# Swapping residues in a nanobody against a bacterial cupin

The target is a bacterial cupin type-2 domain-containing protein.

Target sequence: MEIIKMDQLKGTERWEGITVKKILKNEDTQVMNLVLQPGDKVPEHSVPVNVFFYIVEGKGTLRIGDEKKVVEAKDIIPCTPNTKMSLQADQGEKFVVLNIKTPSL

Starting nanobody, numbered sequentially along the chain: EVQLQASGGGLVQAGGSLRLSCAASRSLSFPLSTGWYRQAPGKQRELVASIRGSGTRNYPDSVKGRFAISRDNAENTVYLQMNSLKPEDTAVYYCNTRVDYFDDFWGQGTQVTVSS

This is the structural model for those sequences.
Amino acid sequence: MEIIKMDQLKGTERWEGITVKKILKNEDTQVMNLVLQPGDKVPEHSVPVNVFFYIVEGKGTLRIGDEKKVVEAKDIIPCTPNTKMSLQADQGEKFVVLNIKTPSL
Amino acid sequence: EVQLQASGGGLVQAGGSLRLSCAASRSLSFPLSTGWYRQAPGKQRELVASIRGSGTRNYPDSVKGRFAISRDNAENTVYLQMNSLKPEDTAVYYCNTRVDYFDDFWGQGTQVTVSS
Repeated sequence: MEIIKMDQLKGTERWEGITVKKILKNEDTQVMNLVLQPGDKVPEHSVPVNVFFYIVEGKGTLRIGDEKKVVEAKDIIPCTPNTKMSLQADQGEKFVVLNIKTPSL
Repeated sequence: EVQLQASGGGLVQAGGSLRLSCAASRSLSFPLSTGWYRQAPGKQRELVASIRGSGTRNYPDSVKGRFAISRDNAENTVYLQMNSLKPEDTAVYYCNTRVDYFDDFWGQGTQVTVSS
């Protein structure tokens, strides 16, 4: 049985202080951990597969299509294929999320 | 799987023009950005143009005013128009699409050689 410990992964800085950790990837499932510092933003984008987010830590705002909501730890947010999405960490809080794609890109 | 095909390189005299194409094998929806990079022998790969999903374009000073990036969403293709080419523009040119902060895809390089 393999156990992947997110806090033991280094990750790669991808954009303006945002760290990405590759958790797992196979044909059916892609899981990434995204670590946003307070106030960091992932700009609007979409992917051609199903996505959901799981909020690991902190508080932030997700925009999914035309809806914008504040989300917090333990929230699960689905996003259907080709729907635009964006994320922003709250000003005073680190914001840690999982991004799950099915199938993988 | 997504594949990017870069094409349009070649040999051109200084002052000439070339147009590079980067075609994706399937639609990538609305990616964070698509860009062109170049790498000359013994140099590090450098960005020469990018376009965000919003349409915002970015160029380093070395090519600003000479290079223009554009996107054709219907054909899943991004272009780089290179004008007023100089010998120092000689390099292998690569395209990259950043679908989101987690995933990006690279094309194979296309050689651009500018003779004096």

Every structure and binding effect described here is predicted by computation, not measured.

## Round 1

Q: What do S54D, R98E and F102W do to the starting nanobody?

A: Predicted affinity increases, and this design becomes the baseline. In CDR3, R98 holds a positive charge near target R14, whereas E98 forms a salt bridge with it. F102 rests against target V20, M32, L34 and N99; the larger W102 keeps M32 and reaches target K22, L24, K25 and Q30. Position 54, in CDR2, makes no lasting contact either way. Charge pairing and the broader ring may both help, but their effects cannot be separated here.

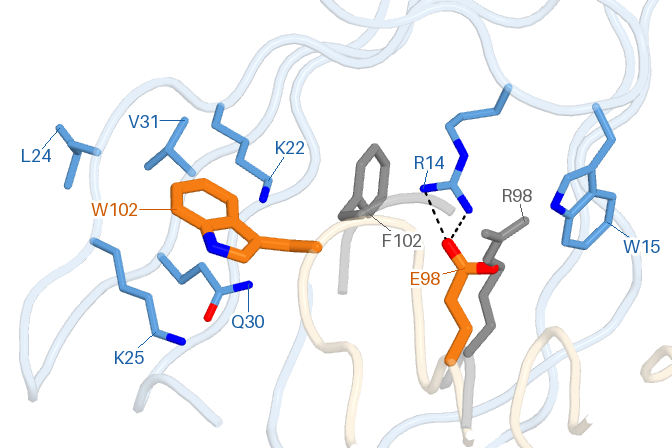
F102W and R98E, with old side chains in gray, new ones in orange, and target residues including R14, K22 and K25 in blue. Here and below, any dashes link polar atoms that lie close in one sampled model; the text counts only contacts that most of the models share.

## Round 2

Q: How does S29P in CDR1 fare?

A: It is predicted to impair binding and is dropped. S29 hydrogen-bonds to target S46 and N82, while proline only grazes S46. Neighboring binder F30 also loses a backbone hydrogen bond to target S46. Proline's rigid backbone may fit this part of the loop poorly.

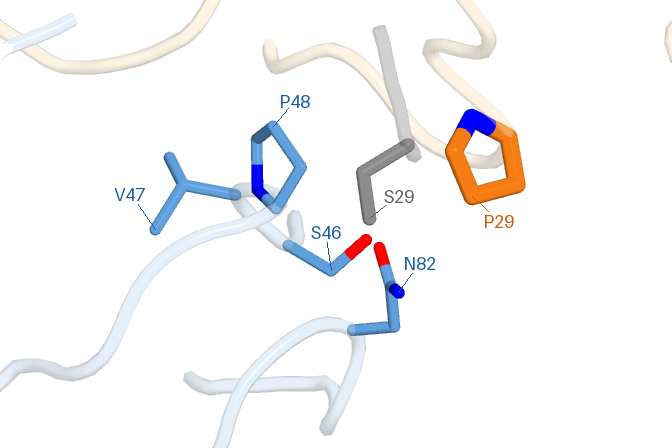
S29P beside target S46, V47, P48 and N82.

## Round 3

Q: What happens with G53S in CDR2?

A: The swap is computed to be favorable and joins the baseline. Glycine hardly meets target E44, but serine hydrogen-bonds to its backbone. With no other swap involved, this added bond from a small polar residue is the likely explanation.

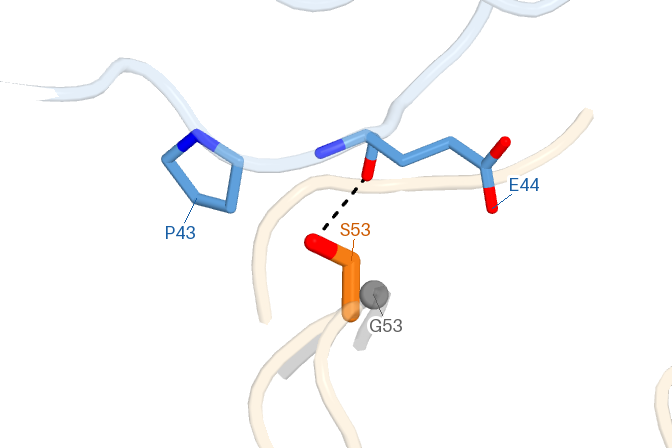
G53S beside target P43 and E44.

## Round 4

Q: What is the combined effect of R57T, E98R and D103N?

A: Predicted affinity is about the same, so the baseline stays. Position 57, in CDR2, has no stable contact before or after. R98 gives up the salt bridge to target R14 and brings back the like charge, but bonds to that residue's backbone and touches target W15. N103 loses the salt bridge to target K25 while keeping the hydrogen bond to target Q30. Gains may offset losses, and neither salt bridge appears indispensable.

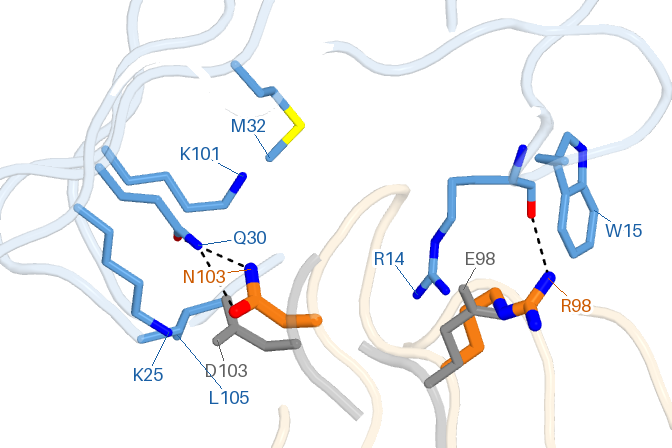
D103N and E98R with target R14, W15, K25 and Q30.

## Round 5

Q: How do S29A and W102F compare with the baseline?

A: They are computed to be roughly neutral and are not kept. A29 lacks serine's hydrogen bonds but lies against target S46, V47 and P48. F102 covers much of tryptophan's patch and adds a backbone hydrogen bond to target K22. Either aromatic ring seems acceptable, and the tolerance of alanine suggests that proline's cost in round 2 goes beyond a missing hydroxyl.

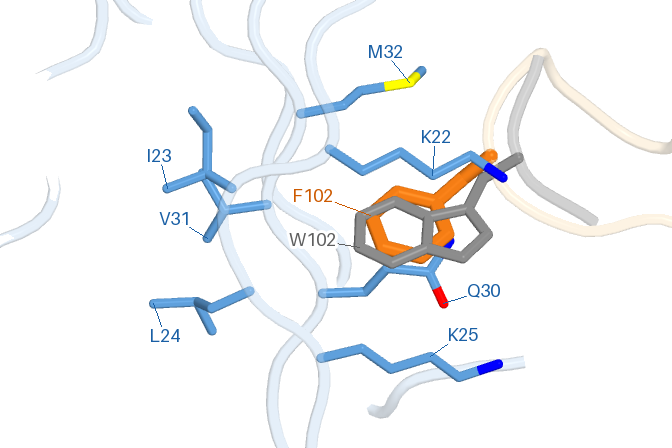
W102F among target K22, K25, Q30, V31 and M32.

## Round 6

Q: What follows from L28P, Y101A and D103F?

A: Predicted affinity decreases sharply, and the swaps are discarded. The variant cannot be placed reliably on the target, so only the old contacts offer clues. L28 in CDR1 merely brushes the surface. In CDR3, Y101 lies against target R14, V20 and V42, and D103 bonds to target K25 and Q30. Alanine removes the ring and phenylalanine removes the polar group, either of which could be costly.

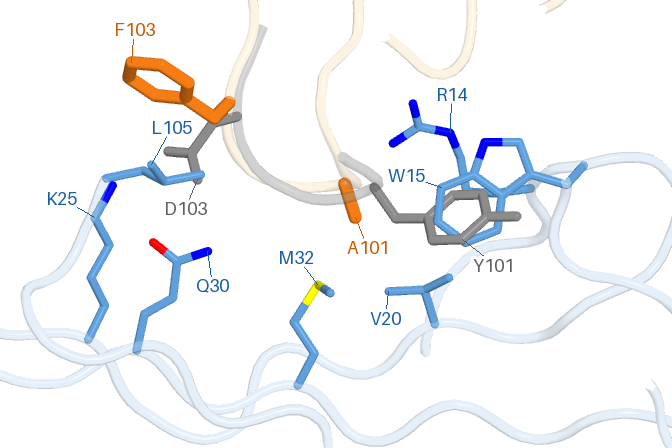
Y101A and D103F with target R14, V20, K25 and Q30.

## Round 7

Q: What about S29R with D100A?

A: The variant is a far poorer predicted binder, so the baseline stands. Its position on the target is uncertain. In the baseline, D100 in CDR3 forms a salt bridge with target K101, which alanine cannot do. Arginine may also be too bulky for the spot S29 occupies beside target S46. Neither swap can be blamed alone.

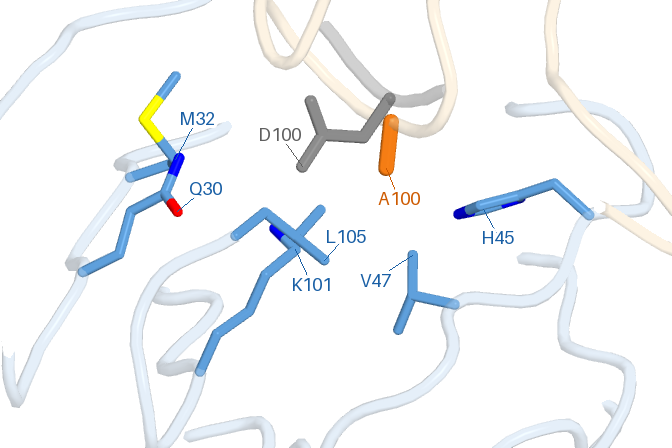
D100A with target Q30, M32 and K101.

## Round 8

Q: How does the design respond to Y101D and D103P?

A: The pair is computed to be strongly unfavorable and is rejected. No dependable pose emerges. Aspartate plausibly suits the nonpolar target V20 and V42 less well than the Y101 ring does. Proline cannot reproduce D103's bonds to target K25 and Q30, and it may distort CDR3.

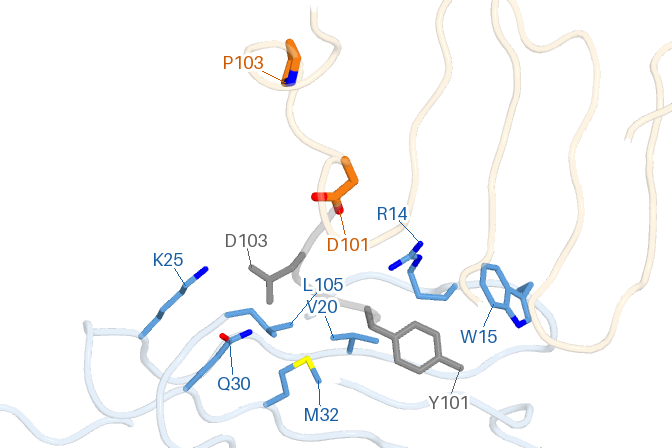
Y101D and D103P laid onto the baseline's pose, near target R14, V20, K25 and Q30.

## Round 9

Q: What do D100E and D103G bring?

A: They are predicted to impair binding greatly and are left behind. E100 keeps the salt bridge to target K101 and adds hydrogen bonds to target H45 and N99. G103, however, loses hold of target K25, Q30 and L105. That loss is the more visible suspect, though the longer glutamate could also strain the loop. Extra contacts at one position do not guarantee a better design.

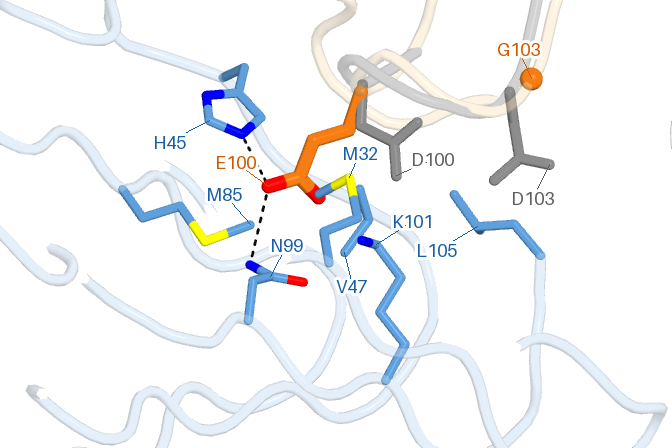
D100E and D103G with target H45, N99, K101 and L105.

## Round 10

Q: Where do R52E, V99N and W102D lead?

A: Predicted affinity decreases steeply, and the baseline is unchanged. The new complex is too uncertain to read. In the baseline, R52 in CDR2 leans on target W15, V99 in CDR3 meets target V47 and L105, and W102 covers target L24 and M32. Placing short polar or charged side chains against these nonpolar surfaces probably sacrifices packing.

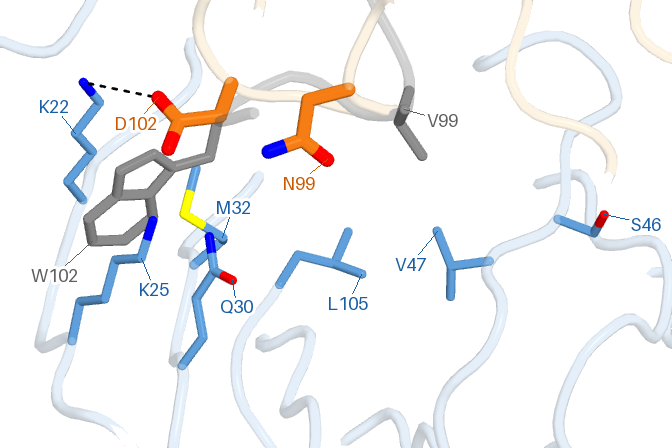
W102D and V99N with target K22, M32, V47 and L105.

## Round 11

Q: How do F30W, S53R and E98L perform together?

A: The result is a poorer predicted binder and is not carried forward. The nanobody docks differently. In CDR1, W30 lies against target V47, P48 and L105, without F30's backbone pairing to target S46. R53 bonds to target S46 instead of E44, and L98 has no salt bridge to target R14. The bulkier residues may force the move, but no single cause is isolated.

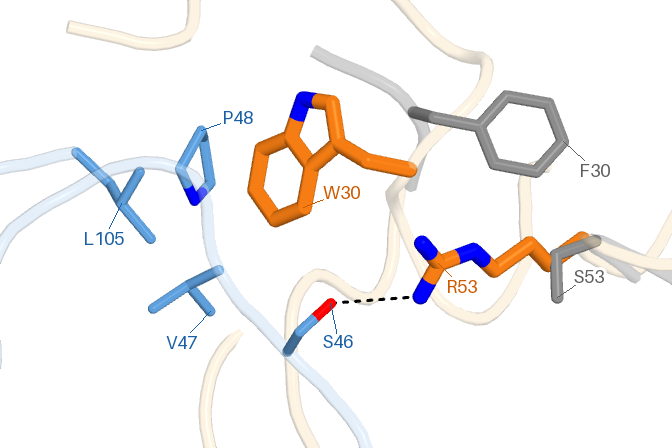
F30W and S53R near target S46, V47, P48 and L105, with the old binder laid onto the new pose.

## Round 12

Q: What is the effect of R52T, N58Y and D103N?

A: They are predicted to improve binding, and all three enter the baseline. In CDR2, T52 touches target P43 as well as W15, and Y58 reaches W15 from a previously idle position. Nearby, binder D54 gains a salt bridge to target K41. N103 hydrogen-bonds to target K25 and Q30 without needing a charge. Since D103N also appears in the neutral round 4, a closer CDR2 fit is the likelier, though unproven, source of the gain.

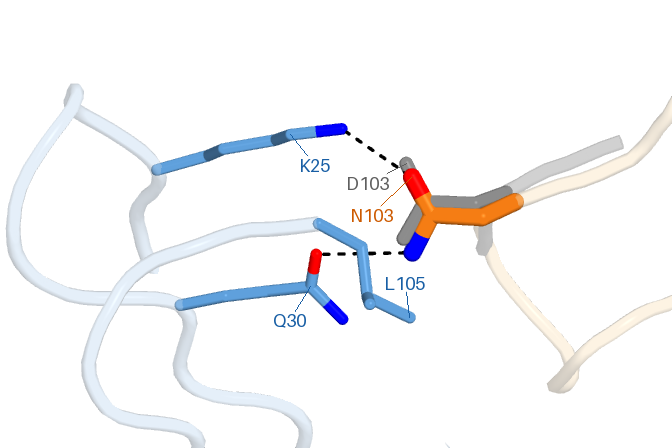
D103N beside target K25, Q30 and L105.

## Round 13

Q: What does F105T, at the end of CDR3, do?

A: Predicted affinity is essentially unchanged, and the baseline keeps F105. Neither side chain holds a lasting contact with the target, which probably explains the tolerance. Binder S50 picks up a contact with target W15, to no evident benefit.

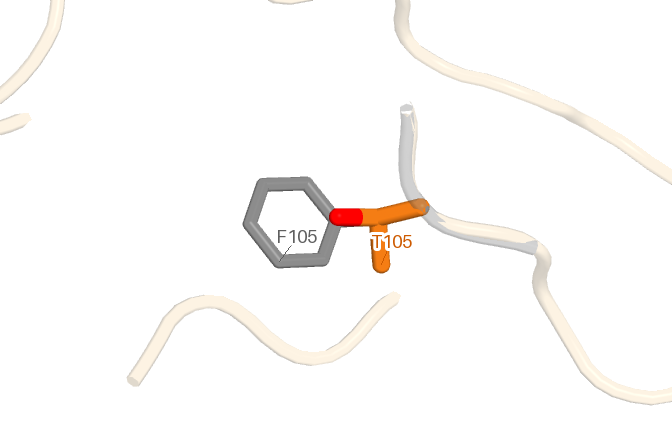
F105T, with no target residue near enough to draw.

## Round 14

Q: How do R26N and P31A in CDR1 turn out?

A: The variant is a better predicted binder and becomes the baseline. Position 26 stays off the target, and position 31 only skims target E44 and H45 in both versions. Binder F30 even loses its packing against target E44, H45 and K84. The contacts do not explain this gain.

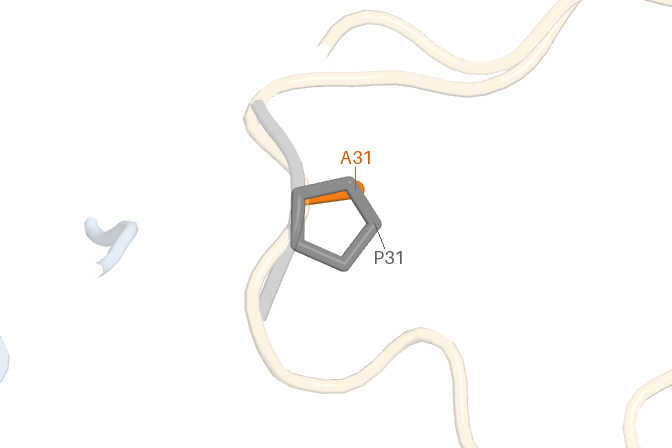
P31A, with no target residue close enough to show.

## Round 15

Q: What comes of F30Y and V99Y?

A: The pair is computed to be unfavorable and is set aside. Y30 retains the backbone pairing with target S46. V99 sits lightly against target H45, S46, V47 and L105, whereas Y99 settles on L105. The ring may be too large there, but the contacts give no clear cause.

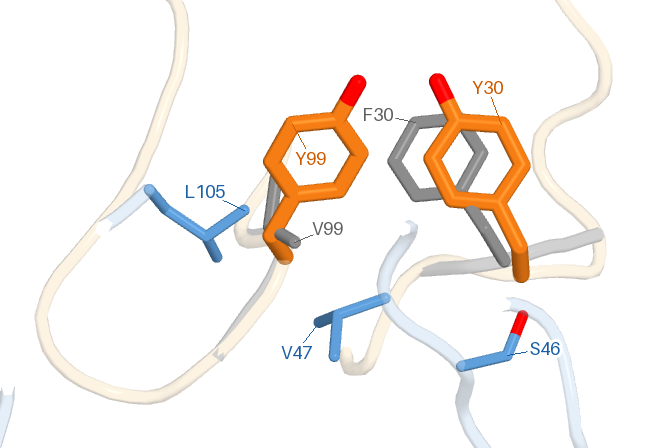
V99Y and F30Y near target S46, V47 and L105.

## Round 16

Q: What happens when CDR2 takes S53N, D54Y and Y58I?

A: Predicted affinity decreases greatly, so none is kept. The variant has no trustworthy placement. Each swap alters a baseline contact: S53 with the backbone of target E44, D54 with target K41, and Y58 with target W15. Tyrosine cannot supply D54's charge and isoleucine lacks Y58's flat ring, so several losses may add up.

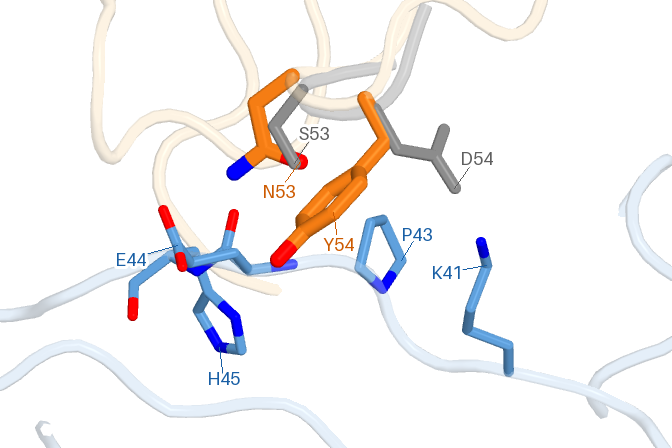
D54Y and S53N laid onto the baseline's pose, beside target K41, P43, E44 and H45.

## Round 17

Q: How does the combination of F30W, Y58N and W102L fare?

A: It is predicted to impair binding severely and is discarded. With no reliable pose, any explanation rests on the baseline. The swaps remove the ring facing target W15 and the ring covering target L24 and M32, while enlarging the residue paired with target S46. Any of these could contribute.

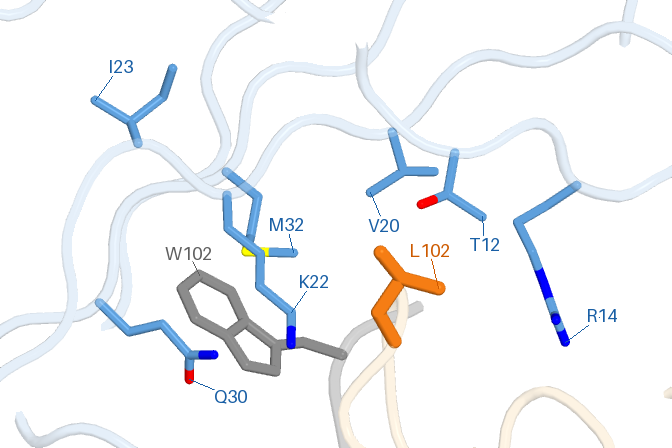
W102L with target R14, V20, K22 and M32.

## Round 18

Q: What do F30W and W102L do with Y58 left in place?

A: This too is a far poorer predicted binder, and the baseline holds. W30 keeps the backbone pairing with target S46, but L102 leaves target L24, K25, Q30 and M32 for T12, R14 and V20. The nanobody shifts, so T52 loses target W15 and P43, and D54 loses target K41. A large loss therefore does not require Y58N. Leucine may fill the aromatic site poorly, though F30W may share the blame.

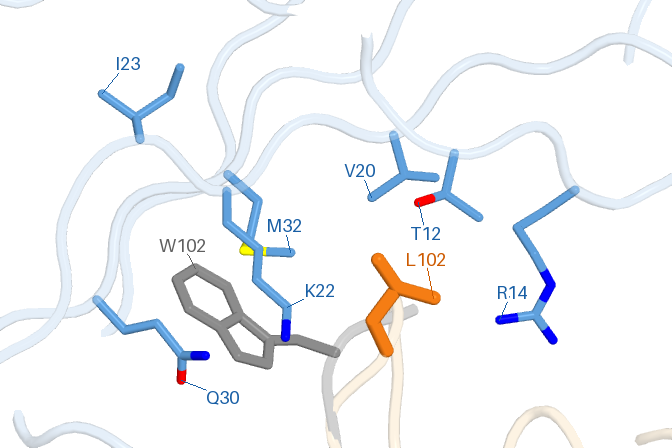
W102L among target T12, R14, V20, K22 and M32.

## The best design

The design from round 14 is the best overall and a far better predicted binder than the start, with a confidently modelled interface. It carries R26N, P31A, R52T, G53S, S54D, N58Y, R98E, F102W and D103N.

Final sequence: EVQLQASGGGLVQAGGSLRLSCAASNSLSFALSTGWYRQAPGKQRELVASITSDGTRYYPDSVKGRFAISRDNAENTVYLQMNSLKPEDTAVYYCNTEVDYWNDFWGQGTQVTVSS

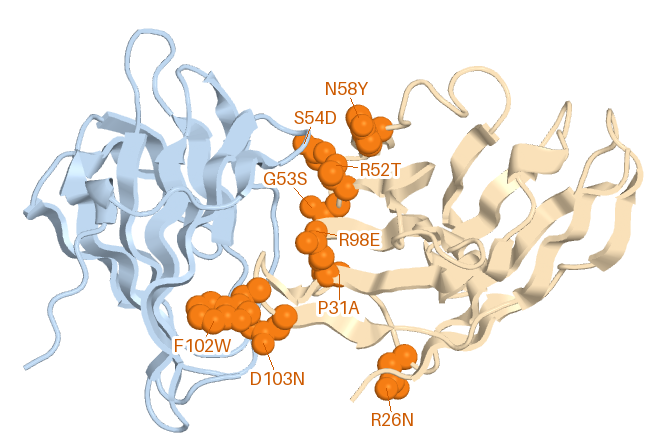
The final complex, with the target in pale blue, the binder in pale orange, and side chains that differ from the start as orange spheres.

## What this target wants from a binder

In CDR3, the predictions favor aromatic rings flanked by polar residues. Y101 covers target R14, V20, L34 and V42, and W102 covers the patch around target L24 and M32, where phenylalanine also seems acceptable. D100 pairs with target K101, and asparagine or aspartate at 103 bonds to target K25 and Q30. E98 complements target R14, though that pairing appears optional.

In CDR2, they favor T52 and Y58 against target W15, a small hydrogen-bonding S53 by the backbone of target E44, and an acidic D54 facing target K41. In CDR1, they retain F30's backbone pairing with target S46 and L32 against target P43 and H45, with a small serine or alanine at 29.

The predictions argue against proline at 29, nonaromatic residues at 101 or 102, loss of the acid at 100 or the polar side chain at 103, and larger residues at 30, 53 or 99. Apart from S29P, these warnings come from combined swaps, so they are less certain for any single position.